# Mutating a minibinder against a nuclear transport factor 2 family protein

The target was a nuclear transport factor 2 family protein from Nocardiaceae, possibly a single domain of it: MIGGDDWSEVQHLQAQFGRALDTGDFEALREIFTADVEYTSGGSTKSGIDALVASFIGRASAPRTTRHLPGPPVVVAHTGDAIDTVLTCVAWAAHSEPVAQAAEVYMVADFHDTYRRTPEGWRISARRIVPVLRNAALAPRPVGAPT

The starting design was a 65-residue minibinder: MPVISWKEMYKVFMSNFAESIPDELIVAKENGELEKEWEEYIKEQRPIRLKAYIEALKKNGFIIK

Predicted complex (target, then binder):
């Protein structure tokens, strides 16, 4: 069982992640993840925060509206300086500007996360995303892709 | 000022590009079909997408070295 302050910080980081993606504020990810983060999704791993930010920039083709709704994490292991969790995140999307008339669930995925304690607080140092439900028609469109 | 090497940038680009290939082309290629259509899709789309990606990174303050 992790302490209540650590629990609150972990939950806040997850909320901040959802906000960063939903507002397109990808620089905010530098306050959420460690500089050396290992981020695995879709069979590929981005190593380091600059590669992660560059990846999200390349997938941010408009128009698209999302809301990422992370569930509470389940702590599966912890030490004084590391926390391992699993949570389920539900992402709603539409390829239109807000207010989107017909938004649907784009993805339900399990996030397998490791947090590290840093001088600035907890940060996510590893994430492995395991999709459970996915609607490919609502996936992010890469920049330069046909509309 | 975020900095990314050309090699790292291209690796991220190719990962994003691979994720965007239409499912029907992926399945056909895995079955040994539509090899010509696959090659033509890649040949046509890669340079267009790469240019757009480089422009997006620069617009967001990245330096590519």
């Amino acid at each position: 069982m992790i302490g209540g302050d650590d629990w609150s910080e972990v939950q806040h980081l997850q909320a901040q992640f959802g906000r960063a993606l939903d507002t397109g504020d990808f620089e905010a990810l530098r306050e959420i993840f460690t500089a050396d983060v290992e981020y695995t999704s879709g069979g590929s791993t981005k190593s380091g925060i600059d590669a992660l930010v560059a990846s999200f920039i390349g997938r941010a083709s408009a128009p698209r509206t999302t809301r990422h709704l992370p569930g509470p994490p389940v702590v599966v292991a912890h030490t004084g300086d590391a926390i391992d969790t699993v949570l389920t995140c539900v992402a709603w999307a539409a390829h239109s500007e807000p207010v989107a008339q017909a938004a649907e669930v784009y993805m339900v995925a399990d996030f397998h996360d490791t947090y590290r304690r840093t001088p600035e607080g907890w940060r996510i140092s590893a994430r492995r995303i395991v999709p459970v439900l996915r609607n490919a028609a609502l996936a992010p469109r890469p920049v330069g892709a046909p509309t | 000022m975020p900095v990314i090497s050309w090699k790292e940038m291209y690796k991220v680009f190719m990962s994003n590009f691979a994720e965007s290939i239409p499912d029907e082309l992926i399945v056909a290629k895995e079955n040994g079909e539509l090899e010509k259509e696959w090659e033509e899709y890649i040949k046509e789309q890669r340079p267009i997408r790469l240019k757009a990606y480089i422009e997006a990174l620069k617009k967001n303050g990245f330096i590519i070295k």

All structures and binding outcomes here were computed, and none was measured.

Trial 1. The binder received tryptophan in place of Tyr53, glycine in place of Ala56 and isoleucine in place of Asn60, all in its third helix. Tyr53 had hydrogen-bonded to the backbone of target Ala54 and packed against target Ala54, Gly58 and Val143. Ala56 had also met that valine, and Asn60 had touched target Ile57. Predicted affinity decreased sharply, and no reliable complex emerged. Tryptophan may have been too bulky, or glycine may have loosened the helix, but the effects could not be separated.

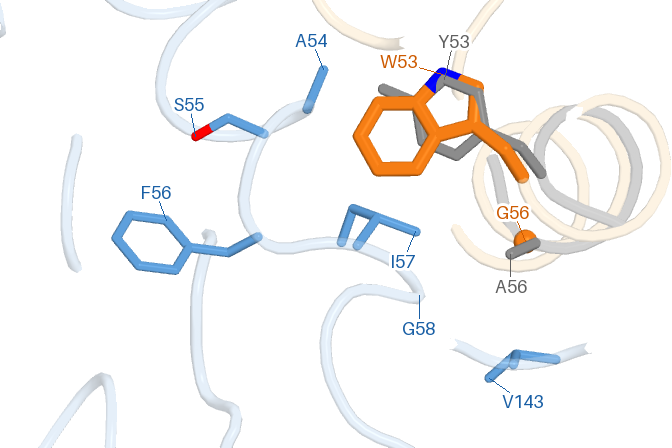
Tryptophan in place of Tyr53 and glycine in place of Ala56 near target Ala54, Gly58 and Val143, with old side chains gray, new ones orange and target residues blue. Throughout, dashed lines are the polar contacts of just the one model drawn; the text counts only contacts that most of the models share.

Trial 2. Methionine went in place of Ile4, arginine in place of Tyr53 and proline in place of Leu57. Ile4, in the first strand, had grazed target Ala51 and Ala54, while Leu57 had sat beside Tyr53 against target Ala54 and Ile57. The variant was predicted to bind far more weakly, with no trustworthy placement. Proline disrupts helical hydrogen bonding and arginine brought charge to a largely nonpolar patch, so both were plausible causes.

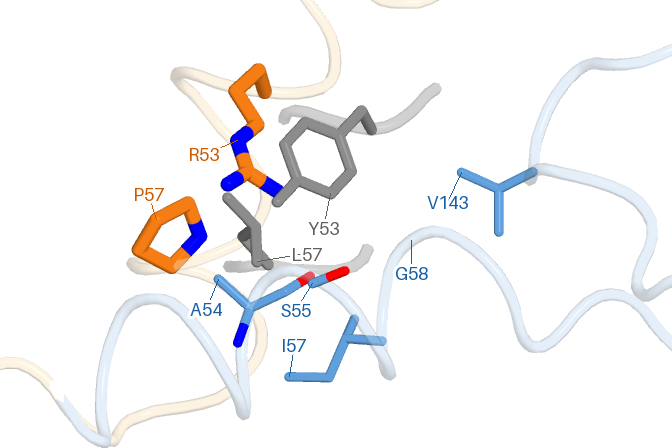
Arginine in place of Tyr53 and proline in place of Leu57, laid onto the earlier design's pose near target Ala54, Ile57 and Gly58.

Trial 3. The only mutation was leucine in place of Glu8, a first-helix residue with no lasting target contact. Predicted affinity was essentially unchanged, and the starting design remained the incumbent. Leu8 reached target Ala51, binder Glu19 formed a salt bridge with target Lys46, and binder Arg49 met target Pro142. Meanwhile, binder Phe62 lost touch with target Asp50. The added nonpolar contact was perhaps too peripheral to matter.

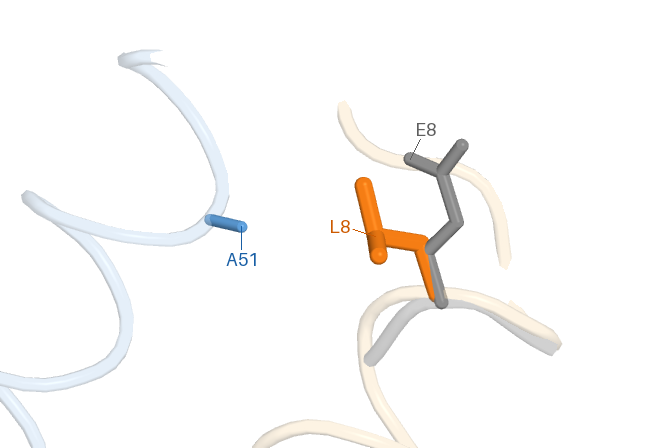
Leucine in place of Glu8 beside target Ala51.

Trial 4. This trial put tyrosine in place of Arg49 and phenylalanine in place of Leu57. Arg49 had rested on Ala145 near the target's C-terminus, and Leu57 on target Ala54 and Ile57. The pair was expected to reduce affinity greatly, and the binder could not be placed with confidence. A rigid ring might not have fitted the space that leucine occupied, although the tyrosine could also have contributed.

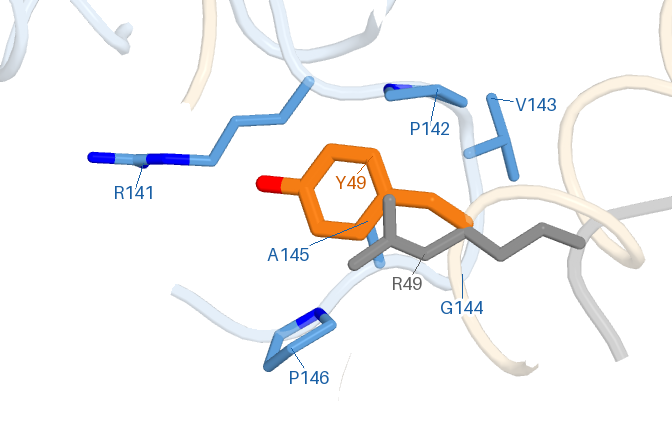
Tyrosine in place of Arg49 beside the target stretch from Arg141 to Pro146.

Trial 5. The mutations were aspartate in place of Asn16 and tyrosine in place of Phe62. Asn16, in the first helix, had hydrogen-bonded to target Ser55, including its backbone, and leaned on target Arg59. Phe62, in a loop, had covered target Asp50, Val53, Ala54 and Ile57. Predicted affinity increased, and this variant became the incumbent. Asp16 formed a salt bridge with target Lys46 while still contacting Ser55 and Arg59. Tyr62 kept the ring's packing and added hydrogen bonds to target Arg30 and the backbone of target Asp50 and Ala54. Binder Val12 and Arg49 also picked up target Lys46 and Pro142, respectively. Adding polar partners while preserving the packing probably helped, though neither mutation could be credited alone.

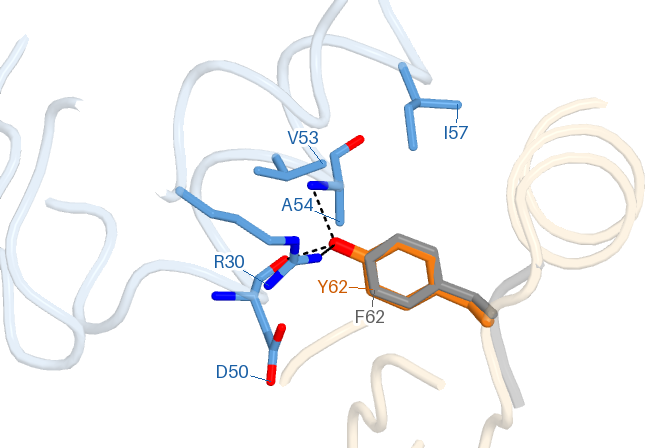
Tyrosine in place of Phe62 among target Arg30, Asp50, Val53, Ala54 and Ile57.

Trial 6. Glutamine went in place of Glu19 and histidine in place of Arg49. Glu19, in a loop, had brushed target Ser41 and Gly42, while Arg49 had lain along target Pro142, Gly144 and Ala145. The variant performed about like the incumbent in silico and was not kept. Gln19 made a backbone hydrogen bond to target Arg134, and His49 retained Pro142 and Ala145, but binder Tyr53 and Ala56 lost target Val143. Position 49 apparently did not require arginine.

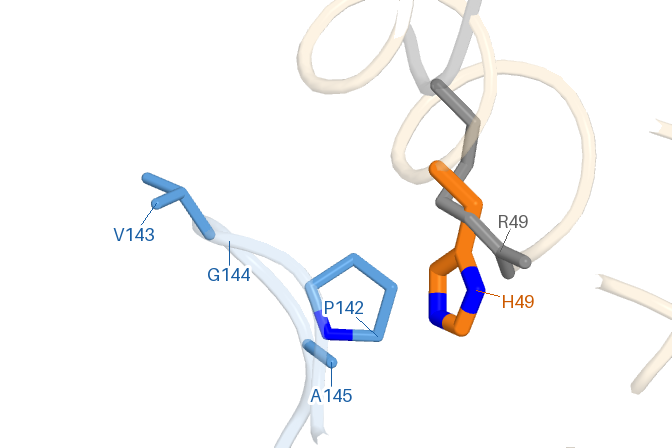
Histidine in place of Arg49 near target Pro142, Gly144 and Ala145.

Trial 7. The binder took methionine in place of Val3, arginine in place of Tyr53 and alanine in place of Asn60. Val3 had skimmed target Asp50, Tyr53 had spanned target Ala54, Gly58 and Val143, and Asn60 had met target Ile57. This combination underperformed in silico. Met3 stayed marginal, Arg53 kept only Gly58, and Ala60 scarcely reached Ile57. Binder Ser20, Arg49 and Ala56 also lost contacts with the target's C-terminal loop. Thinner packing from the third helix was a likely cause. Because this variant still docked with Arg53, suspicion for the lost complex in trial 2 shifted toward the proline.

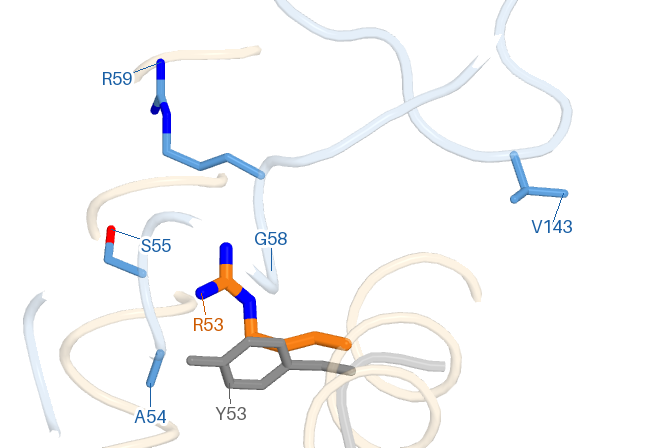
Arginine in place of Tyr53 near target Ala54, Gly58 and Val143.

Trial 8. Asparagine returned in place of Asp16, alongside histidine in place of Asn60. Asp16 had engaged target Lys46, Ser55 and Arg59, and Asn60 had touched target Ile57. Predicted affinity held steady, so the incumbent stayed. Asn16 gave up the salt bridge but hydrogen-bonded to the backbone of Ser55, and His60 still met Ile57. The contacts that binder Val12 and Arg49 had gained in trial 5 disappeared. Unless histidine masked a loss, the charge at position 16 was dispensable.

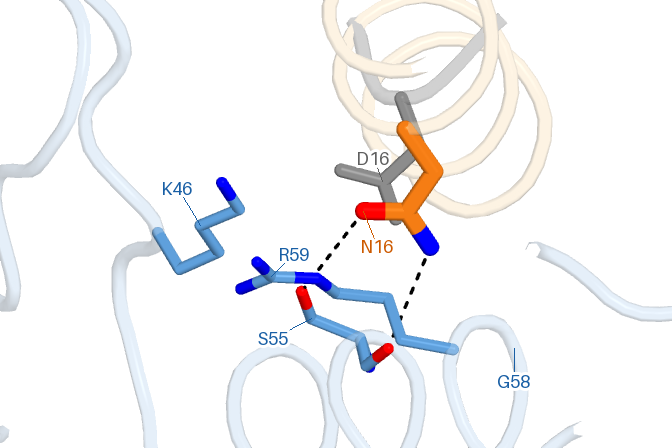
Asparagine in place of Asp16 near target Lys46, Ser55 and Arg59.

Trial 9. This trial combined aspartate in place of Ser20, a loop residue against target Pro142, with isoleucine in place of Leu57, which had packed on target Ala54 and Ile57. The variant was predicted to bind about as tightly as the incumbent and was set aside. Asp20 formed a salt bridge with target Arg59, binder Glu19 hydrogen-bonded to target Ser41 and Arg134, and binder Asp23 paired with that arginine too. However, the new isoleucine touched only target Ala54, binder Tyr53 lost its hydrogen bond, and binder Arg49 left target Gly144 and Ala145. Gains and losses may have cancelled, but an aliphatic residue of leucine's size seemed tolerable at position 57.

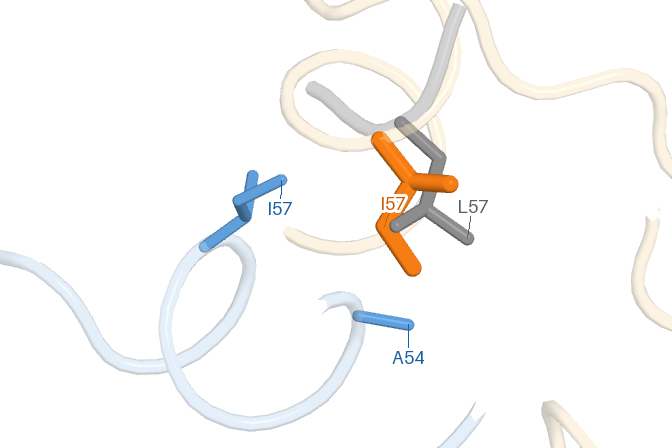
Isoleucine in place of Leu57 beside target Ala54 and Ile57.

Trial 10. The single mutation was lysine in place of Pro2, which had made glancing contact with target Arg30 and Asp50. The change was expected to reduce affinity. Lys2 formed a salt bridge with target Glu27 and packed against target Arg30, while binder Ile4 lost target Ala51. These contacts did not readily explain the decline. Losing proline's rigidity, or bringing a positive charge near the arginine, may have outweighed an exposed salt bridge.

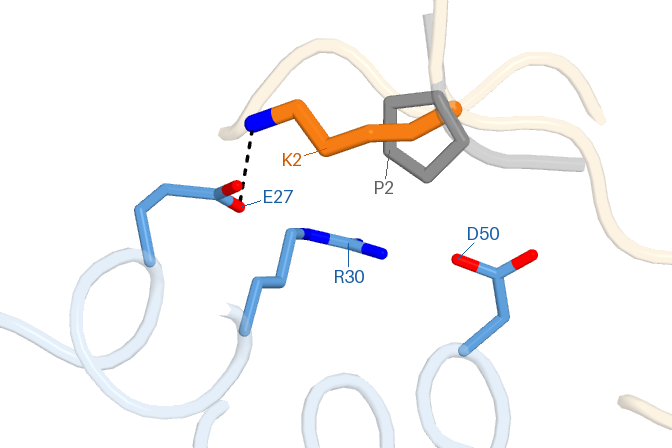
Lysine in place of Pro2 near target Glu27, Arg30 and Asp50.

Trial 11. Tyrosine went in place of Ala56, which had touched target Val143, and tryptophan in place of Leu57, which had touched target Ala54 and Ile57. Predicted affinity fell steeply, leaving no dependable bound structure. Large neighboring rings probably kept the third helix from settling against the target. The result echoed trial 4, though again no mutation was isolated.

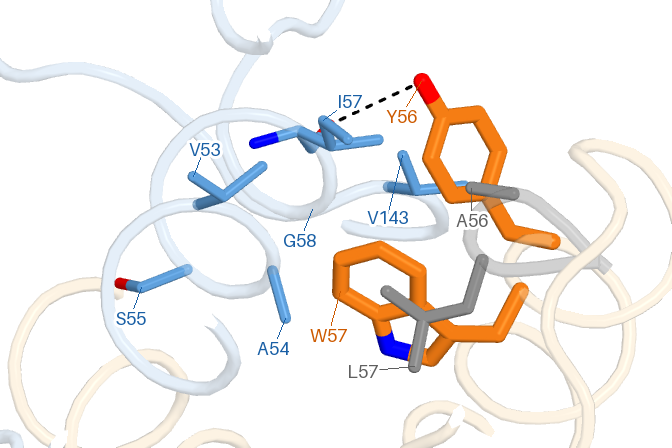
Tyrosine in place of Ala56 and tryptophan in place of Leu57 near target Ala54, Ile57 and Val143.

Trial 12. Phenylalanine in place of Tyr53 removed just the hydroxyl from a residue that had hydrogen-bonded to the backbone of target Ala54 and packed on target Ala54, Gly58 and Val143. The variant was predicted to bind more tightly and became the incumbent. Phe53 stayed against Ala54 and Gly58, although the hydrogen bond and its Val143 contact were gone, and binder Ile4 lost target Ala51. The contacts alone did not account for the gain. Burying a hydroxyl means stripping away its water, and the hydrogen bond may not have repaid that cost.

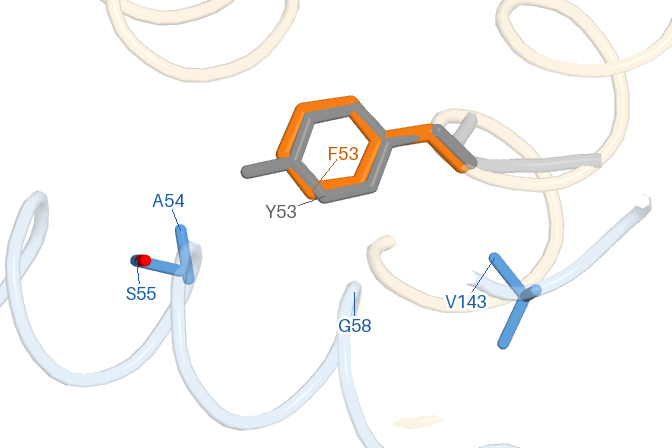
Phenylalanine in place of Tyr53 near target Ala54, Gly58 and Val143.

Trial 13. The binder received lysine in place of Ile48 and phenylalanine in place of Tyr62. Ile48, in the third helix, had only just reached target Gly144, while Tyr62 had combined ring packing with hydrogen bonds to target Arg30, Asp50 and Ala54. Predicted affinity hardly moved, and the incumbent stood. Lys48 remained peripheral, and Phe62 lost the hydrogen bonds but still covered target Asp50, Val53, Ala54 and Ile57. The ring thus seemed to matter more than the hydroxyl. Together with trial 8, this left the source of the gain in trial 5 unresolved.

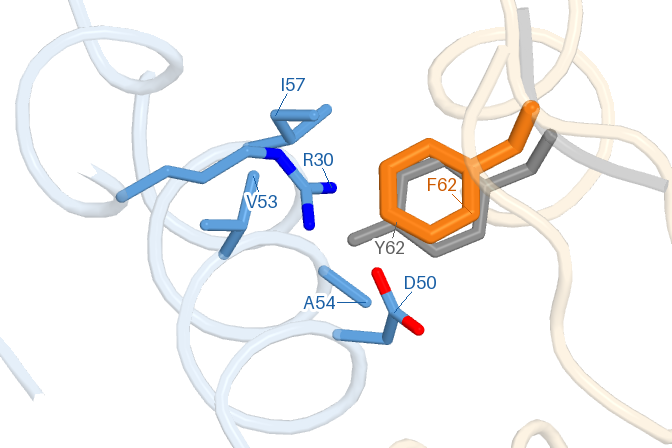
Phenylalanine in place of Tyr62 among target Arg30, Asp50, Val53, Ala54 and Ile57.

Trial 14. Glutamate went in place of Lys7, a first-helix residue without a persistent target partner. The mutation was expected to leave affinity about the same and was not carried forward. Glu7 found no steady partner either, which probably explained why reversing the charge mattered so little.

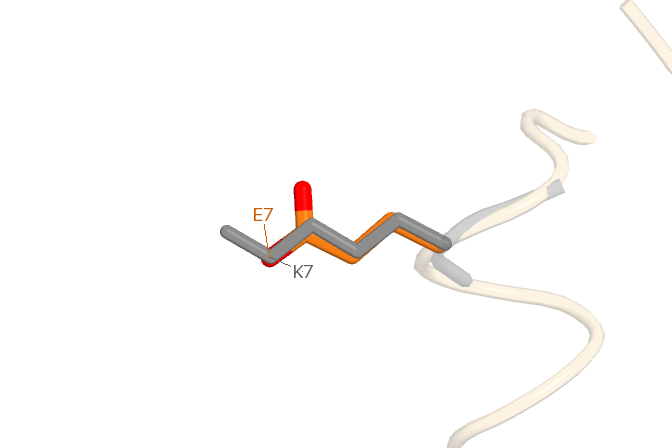
Glutamate in place of Lys7, with no target residue close enough to be drawn.

Trial 15. The mutations were glutamate in place of Asp16, phenylalanine in place of Ala56 and tyrosine in place of Leu57. Asp16 had contacted target Lys46, Ser55 and Arg59, Ala56 had met target Val143, and Leu57 had met target Ala54 and Ile57. The variant underperformed heavily in silico and yielded no credible complex. Rings at positions 56 and 57 again suggested crowding, as in trial 11, so the longer acid at position 16 could not be judged.

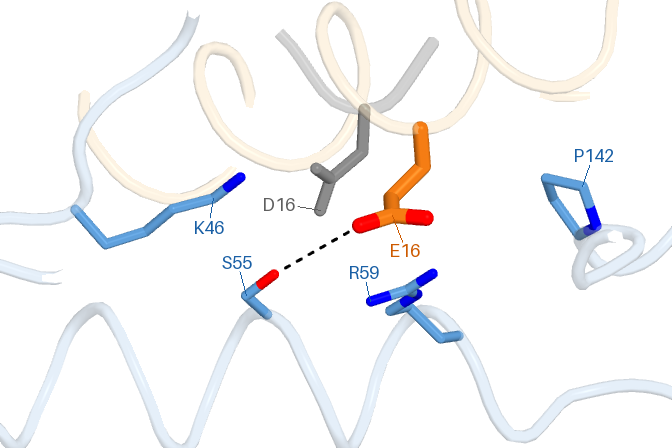
Glutamate in place of Asp16 near target Lys46, Ser55, Arg59 and Pro142.

Trial 16. Alanine went in place of Val3, a first-strand residue in faint contact with target Asp50. Predicted affinity showed no clear change, and the incumbent was retained. Ala3 made the same faint contact, suggesting that this side chain contributed little to the interface.

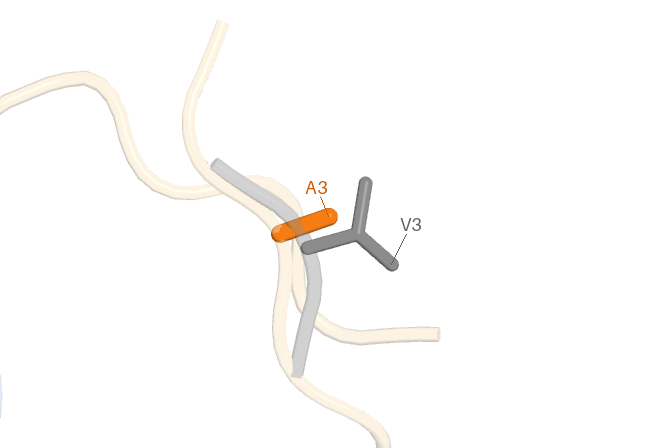
Alanine in place of Val3, with no target residue close enough to be drawn.

Trial 17. This trial put isoleucine in place of Val3, alanine in place of Ser20 and tryptophan in place of Tyr62. Val3 had grazed target Asp50, Ser20 had rested on target Pro142, and Tyr62 had covered target Asp50, Val53, Ala54 and Ile57 while hydrogen-bonding to target Arg30 and nearby backbone. The variant outperformed the incumbent in silico and replaced it. Ile3 stayed marginal, Ala20 kept Pro142, and Trp62 preserved the packing while hydrogen-bonding to target Glu27 instead. Binder Phe17 now reached target Gly58, Arg59 and Val143. Binder Val12, Asp16 and Gln45 lost their packing on target Lys46, Arg59 and Pro146, respectively. The broader ring, the less polar residue against proline and the newly engaged Phe17 could all have helped.

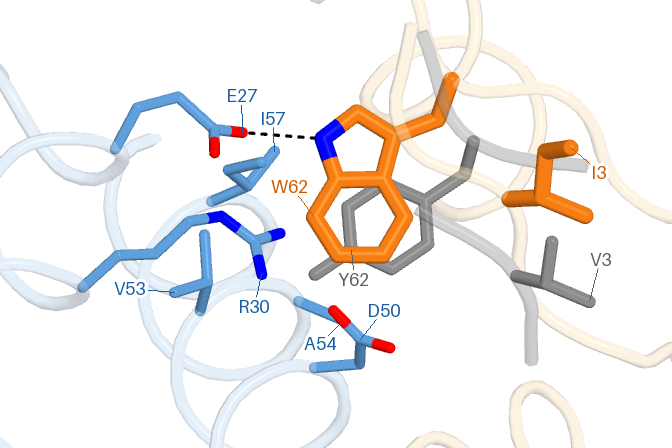
Tryptophan in place of Tyr62 and isoleucine in place of Val3, with target Glu27, Arg30, Asp50, Val53, Ala54 and Ile57.

The trial 17 design was the best overall, with a confidently modelled interface and a predicted affinity far above that of the start. It carried Ile3, Asp16, Ala20, Phe53 and Trp62: MPIISWKEMYKVFMSDFAEAIPDELIVAKENGELEKEWEEYIKEQRPIRLKAFIEALKKNGWIIK

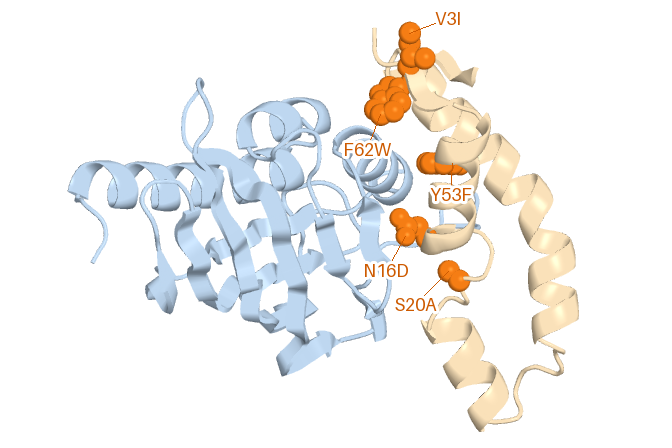
The whole final complex, with the target pale blue, the binder pale orange and side chains that differ from the start as orange spheres.

The predictions favored a closely fitted nonpolar surface against the target helix bearing Ala54, Ile57 and Gly58 and the loop bearing Pro142 and Val143. On the binder, that meant phenylalanine at 53, the only gain traced to a single mutation, with leucine or isoleucine at 57 and an aromatic ring at 62, which was tryptophan in the best design. Binder Phe17, Ala20, Pro22, Arg49 and Ala52 helped cover the target loop, while Val12 and Asn60 lay against the target helix.

Around this core, the predictions accepted aspartate or asparagine at binder position 16, hydrogen-bonding to target Ser55. In the best design, binder Ser15 and Asp16 engaged target Lys46, and binder Glu24 paired with target Arg141, though extra salt bridges did not reliably raise predicted affinity. The predictions disfavored lysine at binder position 2 and, always in combination with other mutations, arginine or tryptophan at 53, glycine or a ring at 56, and proline or a ring at 57. They favored keeping the third helix intact, with Ala56 small and position 57 aliphatic.